Scientist: How does a small protein grip a site that combines a strand edge, with backbone groups needing hydrogen bonds, and a helix bearing both greasy and polar side chains? That is the problem posed by the GlcG protein from Reichenbachiella.

The target sequence is: MELKQGIKAINTVIHACIRENKEAIVAVVDPHGELVTFARTDKAALSDIQVAINKGYTAARTQQDTQAFAQKLQANNPEHIRYYDDPRIVSWPGGIPVMDPDRQLIGAIGVSGLSDEDNHTLAQLAVQSLQPEPAQTDKKIQLYS

The starting minibinder, 63 residues long, is: SNLLAKGYTFELLSKGGKFYAYLFAKGKVYEKIFDKEVEDDEDFEELIDELVEFAKEVIELVN

This is the structural model for those sequences.
């Protein structure tokens, strides 16, 4: 994850929150799941900072969004999360890995402070903002509408 | 060339129509306040560029 990418991702989420009058936290992590950048709105709950970081960590470590991870756990065996033996692994929507065009992991996004669906949607928006030619107009319209 | 990965953390706070940028580097915190109205995509890209320049300036200063 390069500097400009990390800053663009957090700004995309914060800008969407400002436009929608919502409070959230966004974390950007490297391929190892370690924090690189984060941003928050003024009224976002401070306890949600670690939650956003853990969602990014989980998405990087499992290389799947945390919504899909949660669905797999529920469909197979929810207790499998304990086999990771890692308290930073979480099964809450809002974490999404960032891949380059060659499908190599470059980092992940974690969003907290809103509903599960909104957290996941904002994380998607942040990931899309890093694509060379994204269809971002549709996603930005969804957030403003 | 991973400027943020090794002991640097960048934080952004949006409060009261201002943006408070913090770079944590070598046990210190560096702050810059941007009093900037961001209404369209061009304003947004300008803010991103300014935040990147702030981070680069601090990293250069401390190295």
């Amino acid at each position: 994850m390069e500097l400009k990418q990390g800053i663009k991702a957090i700004n995309t989420v914060i800008h969407a929150c400002i436009r929608e009058n919502k409070e959230a936290i966004v974390a950007v992590v490297d391929p190892h799941g370690e924090l690189v950048t984060f941003a928050r709105t003024d009224k976002a709950a401070l306890s949600d900072i670690q939650v956003a970081i853990n969602k990014g960590y989980t998405a990087a470590r499992t290389q799947q969004d945390t919504q899909a991870f949660a669905q797999k756990l529920q469909a197979n065996n929810p207790e499998h999360i304990r086999y990771y033996d890692d308290p930073r692994i979480v099964s809450w929507p809002g974490g999404i890995p960032v891949m380059d065009p060659d499908r190599q992991l470059i980092g992940a996004i974690g969003v907290s402070g809103l509903s599960d669906e909104d957290n996941h949607t904002l994380a998607q928006l942040a990931v899309q903002s890093l694509q060379p030619e994204p269809a971002q107009t549709d996603k930005k319209i969804q957030l403003y509408s | 060339s991973n400027l943020l990965a090794k002991g640097y953390t960048f934080e952004l706070l949006s409060k009261g129509g201002k943006f408070y940028a913090y770079l944590f580097a070598k046990g210190k915190v560096y702050e810059k306040i941007f009093d900037k109205e961001v209404e369209d995509d061009e304003d947004f890209e300008e803010l991103i560029d300014e935040l990147v320049e702030f981070a680069k300036e601090v990293i250069e200063l401390v190295n």

Colleague: The binder lays its first strand along the target stretch from Val36 to Asp42 and rests its helix against the target helix carrying Ile7 and Asn11. All structures and outcomes here are computed predictions, plausible but unconfirmed by measurement.

Scientist: What happens to the binder with E11D in the first strand and E39D in a loop?

Colleague: Predicted affinity is far lower, so the start remains the incumbent. Binder Glu11 touches target Phe38 and forms a salt bridge with target Arg40, while binder Glu39 has no steady partner. Shorter aspartate may reach poorly, but the variant cannot be placed reliably, and neither mutation is isolated.

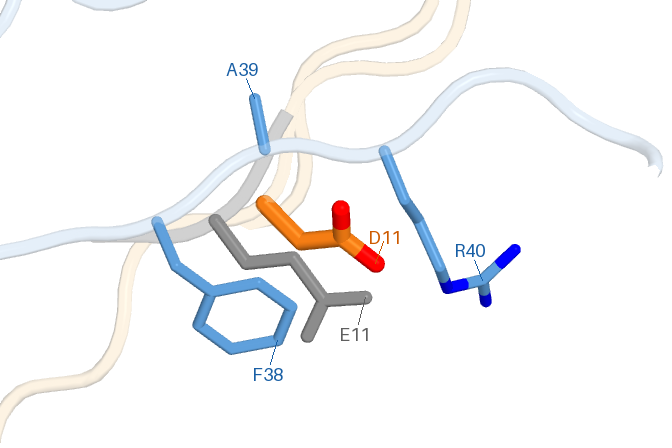
E11D beside target Phe38 and Arg40, with the old side chain gray, the new one orange and target residues blue. Here and below, any dashes link polar atoms that lie close in one sampled model; the text goes by what most predictions agree on, which may be fewer bonds.

Scientist: And S14V, further along that strand, with E45D in the helix?

Colleague: Predicted affinity increases greatly, and both mutations are carried forward. Binder Val14 keeps serine's backbone hydrogen bonds to target Arg40 and Asp42 and adds contact with target Ile14. Binder residue 45 has no steady contact either way, so the nonpolar addition is the likelier cause, though unproven.

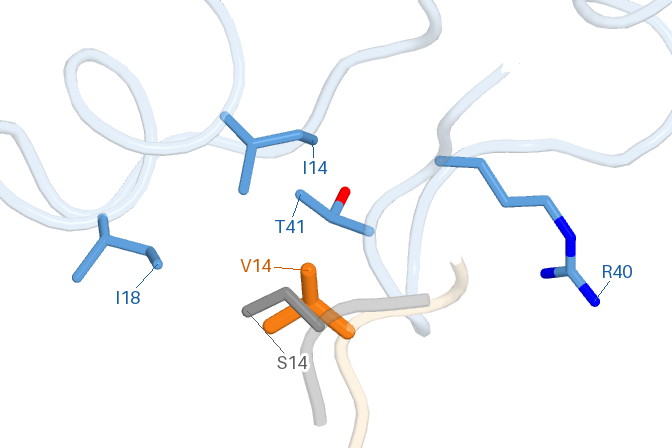
S14V with target Ile14, Ile18, Arg40 and Thr41.

Scientist: What does F10H do in the same strand?

Colleague: It is predicted to be severely damaging. Binder Phe10 nestles against target Ile7, Ile10 and Thr37 while its backbone pairs with target Val36 and Phe38. With histidine, no dependable arrangement emerges. In this background, a smaller, more polar ring may cover that patch too poorly.

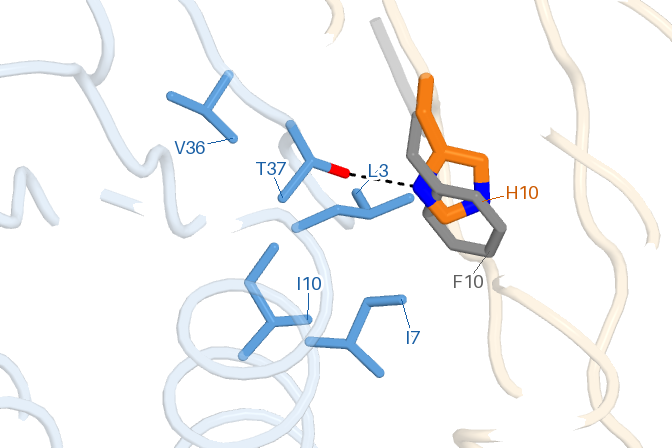
F10H with target Ile7, Ile10 and Thr37.

Scientist: How about the loop mutation L4N with L12F in the strand?

Colleague: The pair is computed to be strongly unfavorable. Binder Leu4 has no steady contact in the incumbent, whereas binder Leu12 touches target Ala39 between backbone bonds to target Phe38 and Arg40. A bulky ring might disrupt that pairing, though the variant's placement is too uncertain to tell.

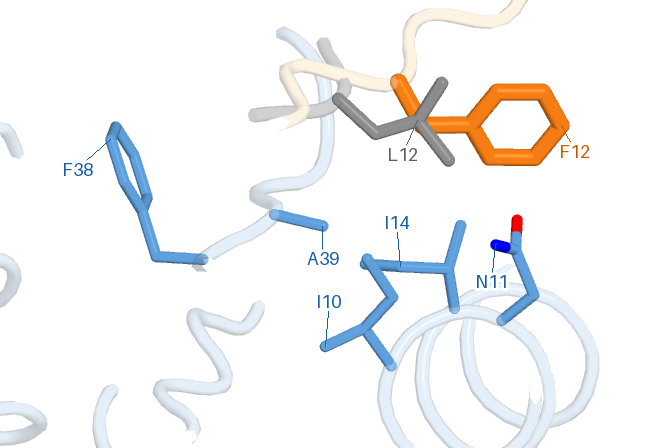
L12F with target Ile10, Asn11, Ile14 and Ala39.

Scientist: What about E11V alone?

Colleague: Predicted affinity is higher, making this the incumbent. Binder residue 11 touches target Phe38 before and after, and the glutamate's salt bridge is already absent beforehand. Valine plausibly suits both the strand and its aromatic neighbor. Elsewhere, binder Val14 trades target Ile14 for Thr41, and target Asp42 gains a backbone bond from binder Gly16 while losing binder Lys15.

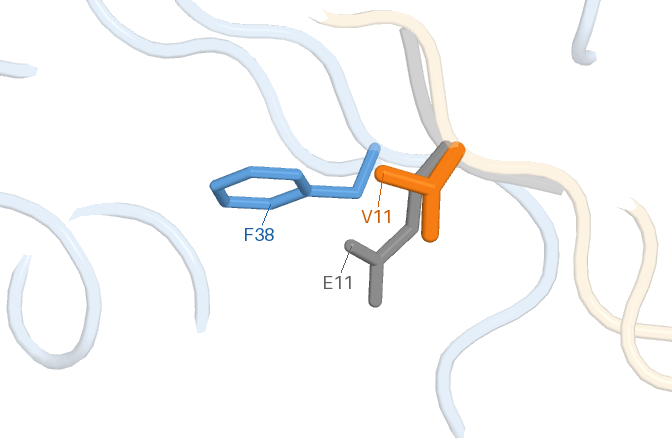
E11V beside target Phe38.

Scientist: Suppose F10W comes with L23Y in the second strand?

Colleague: Predicted affinity decreases sharply. Binder Phe10 sits against target Ile7, Ile10 and Thr37, and binder Leu23 only grazes target Leu3. The larger rings yield no trustworthy complex. Crowding is a reasonable guess, but either mutation could be responsible.

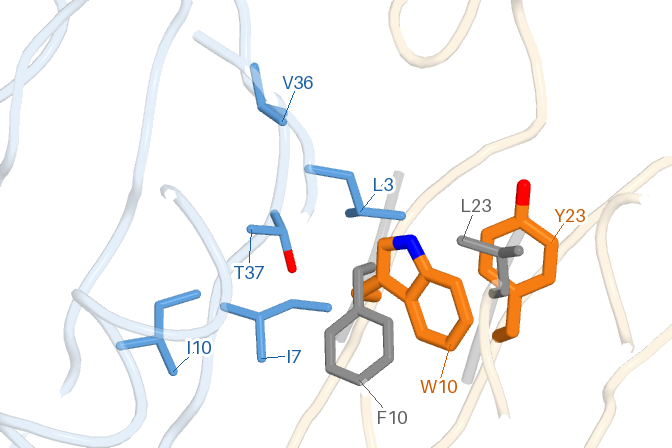
F10W and L23Y with target Leu3, Ile7, Ile10 and Thr37.

Scientist: And V38I in a loop with L51Q in the helix?

Colleague: This trial is computed to be favorable, and both mutations join the incumbent. Binder Gln51 preserves leucine's contact with target Ile7 and adds a hydrogen bond to target Asn11. Binder residue 38 loses a faint contact with target His15, and binder Val14 regains target Ile14. Glutamine's carbon stem and amide tip seem suited to this mixed surface, although the gain belongs to the pair.

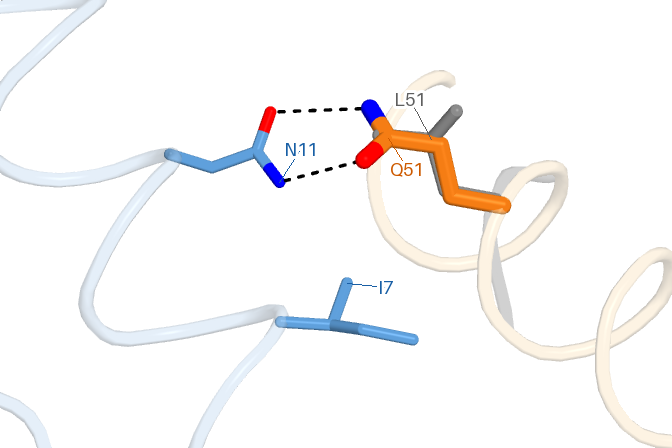
L51Q with target Ile7 and Asn11.

Scientist: What follows from F10Y with the helix mutation D41Q?

Colleague: Predicted affinity is about the same, so the incumbent stays. Binder Tyr10 reproduces phenylalanine's contacts. Binder Gln41 hydrogen-bonds to target His15, which aspartate only brushes, while binder Leu12 loses target Ala39. The added bond brings no evident net benefit.

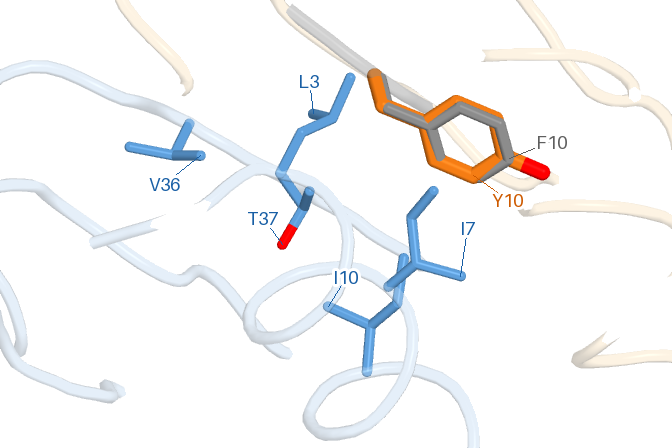
F10Y with target Ile7, Ile10 and Thr37.

Scientist: How do V14K and L23V fare?

Colleague: Predicted affinity is lower. Binder Lys14 keeps the backbone bonds but exchanges target Ile14 and Thr41 for Ile18, and binder residue 23 loses its slight touch on target Leu3. A charge beside those isoleucines may be costly, though shortening the leucine could also matter.

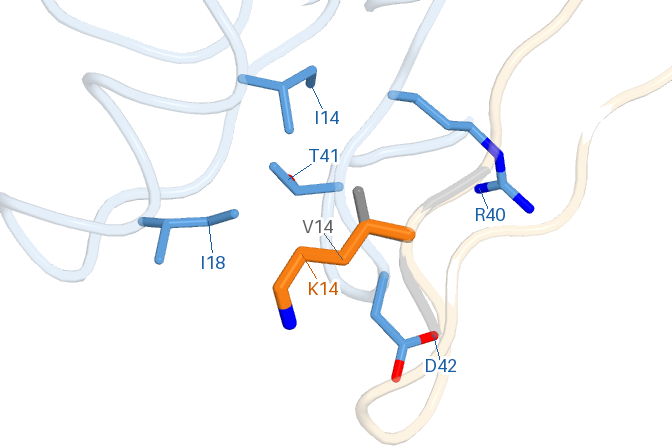
V14K with target Ile14, Ile18 and Thr41.

Scientist: What about L4F in the early loop?

Colleague: It is predicted to be tolerated, without gain, and is not kept. Binder Leu4 only skims target Leu3, and phenylalanine finds no lasting partner, so the extra surface apparently goes unused.

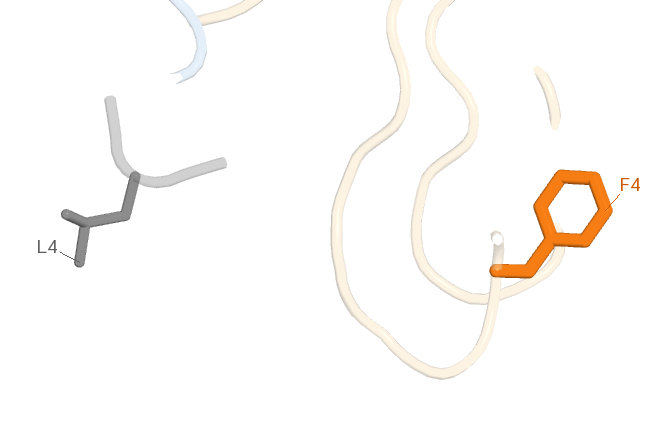
L4F, with the old binder laid onto the new pose and no target residue close enough to draw.

Scientist: And T9V with V14I, both in the first strand?

Colleague: Predicted affinity is essentially unchanged. Binder residue 9 still lies against target Leu35, and binder Ile14 meets target Ile14 and Thr41 as valine does. Both mutations preserve branching near the backbone, which generally suits strands.

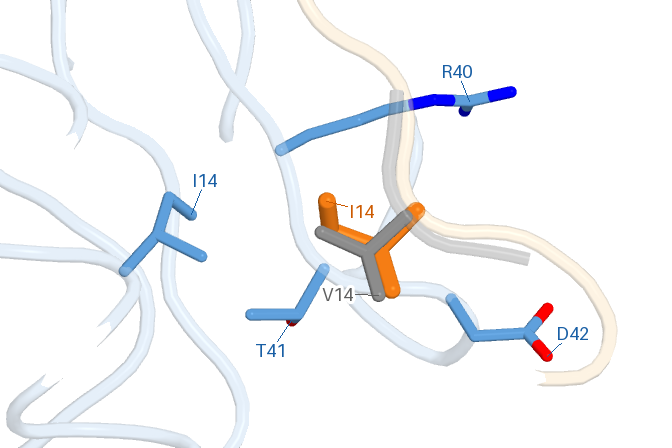
V14I with target Ile14, Arg40, Thr41 and Asp42.

Scientist: What does V52W do in the helix?

Colleague: It is computed to be neutral. Binder Val52 touches target Lys4 and Ile7, whereas tryptophan touches target Leu3 and Lys4. Binder Ala5 also gains target Leu3, but binder Gln51 loses target Ile7 and binder Leu12 loses target Ala39. The bulk seems merely to redistribute contact.

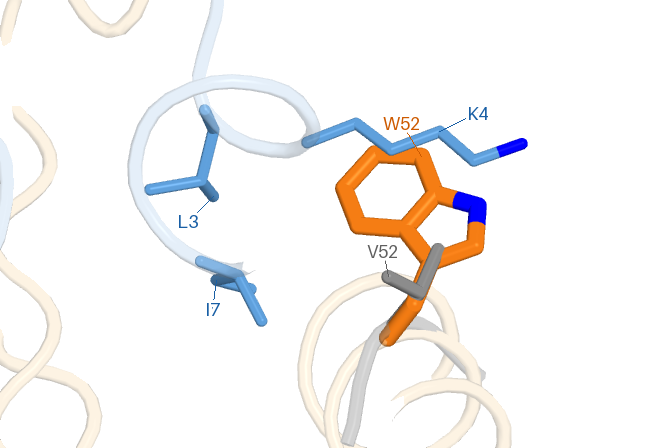
V52W with target Leu3, Lys4 and Ile7.

Scientist: And D41E?

Colleague: Predicted affinity holds about level. Binder Asp41 lightly touches target His15 and Arg19, while glutamate lies against the like-charged target Asp138. New contacts from binder Ala5 to target Leu3 and binder Phe44 to target Thr12 might offset any repulsion.

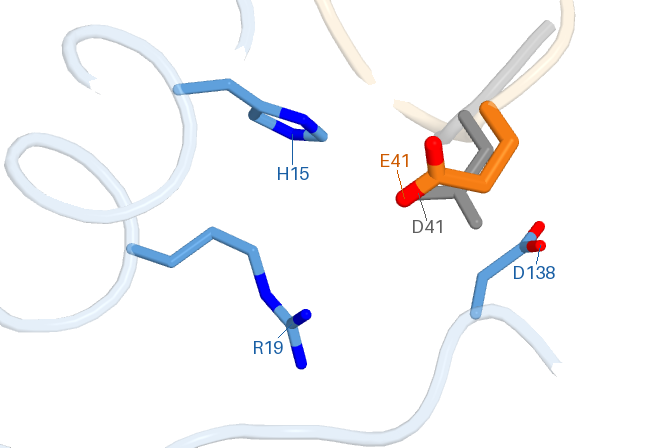
D41E with target His15, Arg19 and Asp138.

Scientist: What about the loop mutation L3Y with V52E?

Colleague: The pair is predicted to be tolerated, leaving the incumbent in place. Binder residue 3 loses its backbone bond to target Leu3, and binder Glu52 keeps target Lys4 but drops Ile7. Other nonpolar contacts fade as binder Asp41 gains a hydrogen bond to target His15. The contacts do not readily explain why the losses cost so little.

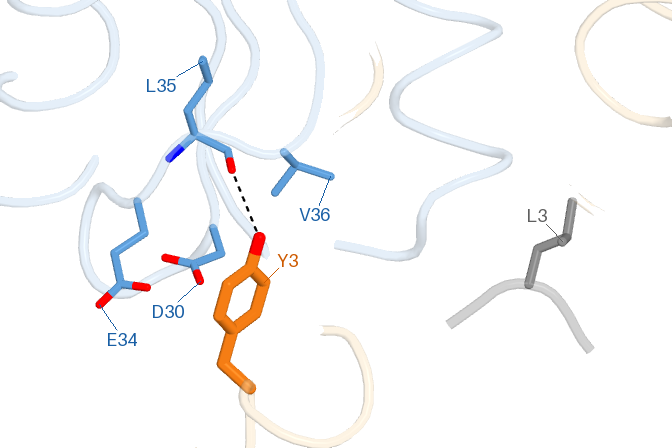
L3Y, with the old binder laid onto the new pose, near target Asp30, Glu34, Leu35 and Val36.

Scientist: How do the strand neighbors V11M and L12Y fare?

Colleague: They are predicted to be highly damaging. Binder Met11 retains target Phe38. Binder Tyr12 keeps leucine's contacts and adds target Ile10, Ile14 and Asn11, hydrogen-bonding to the last, while binder Val14 loses target Ile14. These contacts hardly explain the drop; the ring may be wedged into too little room, or methionine may support the strand less well.

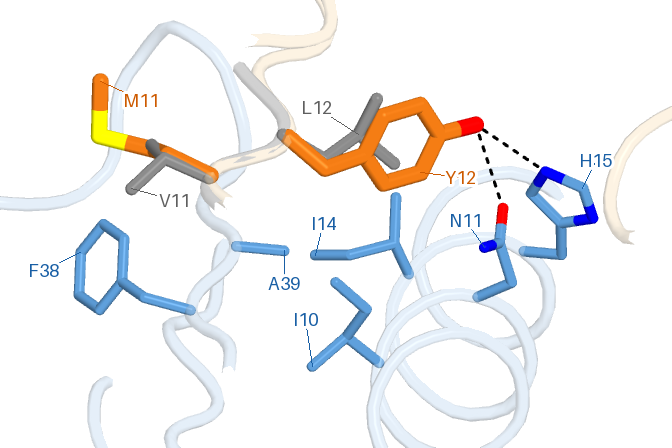
L12Y and V11M with target Ile10, Asn11, Ile14, Phe38 and Ala39.

Scientist: What if F10H is paired with V14M?

Colleague: Predicted affinity roughly matches that of the incumbent, which stays. Binder His10 keeps the backbone pairing and target Ile7 and Thr37, but loses Ile10. Binder Met14 leaves target Ile14 and touches target Ile18, Thr41 and Asp42, while binder Thr9 gains a hydrogen bond to the backbone of target Leu35. Histidine's earlier penalty thus seems to depend on context, with methionine or the mutations adopted since perhaps compensating.

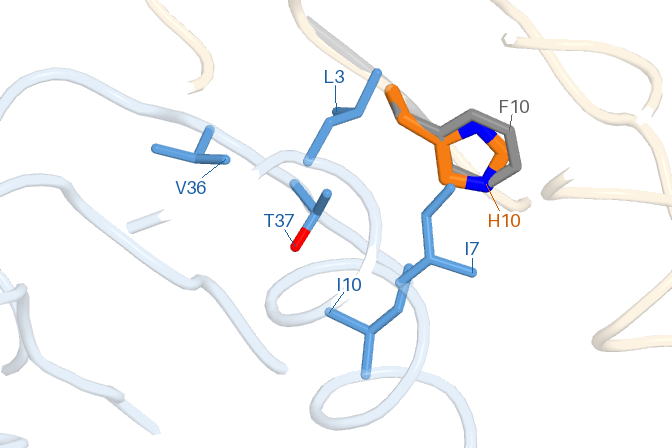
F10H with target Ile7, Ile10, Val36 and Thr37.

Scientist: And V14Y alone?

Colleague: It is computed to be neutral. Binder Tyr14 keeps the backbone bonds and target Ile14, swapping target Thr41 for Ile18. Binder Leu12 gains target Ile10, while binder Gly16 loses its bond to target Asp42. There appears to be room for a ring here.

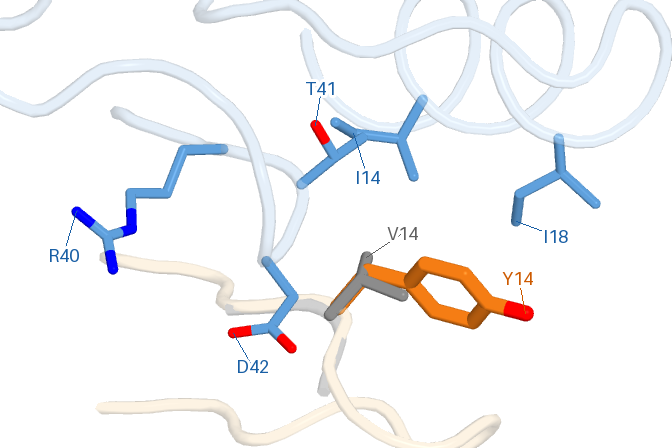
V14Y with target Ile14, Ile18, Thr41 and Asp42.

Scientist: Which design is best overall?

Colleague: The one carrying E11V, S14V, V38I, E45D and L51Q, whose predicted affinity is far higher than the start's and whose interface is modelled with confidence.

Its sequence is: SNLLAKGYTFVLLVKGGKFYAYLFAKGKVYEKIFDKEIEDDEDFDELIDEQVEFAKEVIELVN

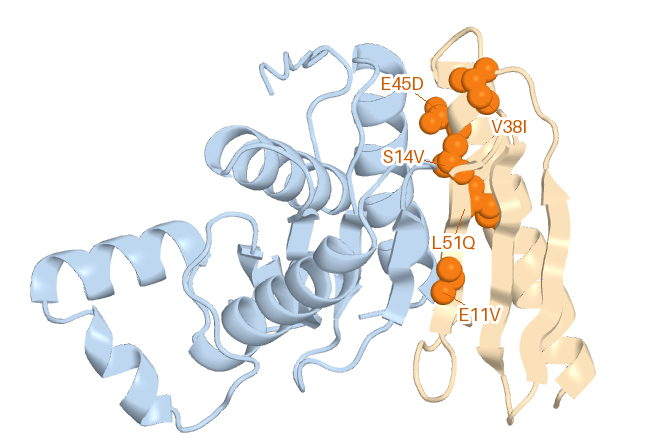
The whole final complex, with the target pale blue, the binder pale orange and side chains that differ from the start as orange spheres.

Scientist: So what does this target want from a binder?

Colleague: The predictions favor a strand paired with target Val36, Phe38, Arg40 and Asp42 through binder positions 10, 12 and 14. On the binder, they favor phenylalanine or tyrosine at 10, valine at 11, leucine at 12 and an uncharged, largely nonpolar side chain at 14. Binder Phe44, Ile48 and Val52 cover the target helix, and binder Gln51 appears well matched to target Ile7 and Asn11.

They argue against aspartate at binder position 11, aromatic rings at 12, tryptophan at 10 and lysine at 14, though each of those warnings comes from paired mutations. Histidine at 10 is risky, and extra bulk at 4 or 52 brings no predicted gain.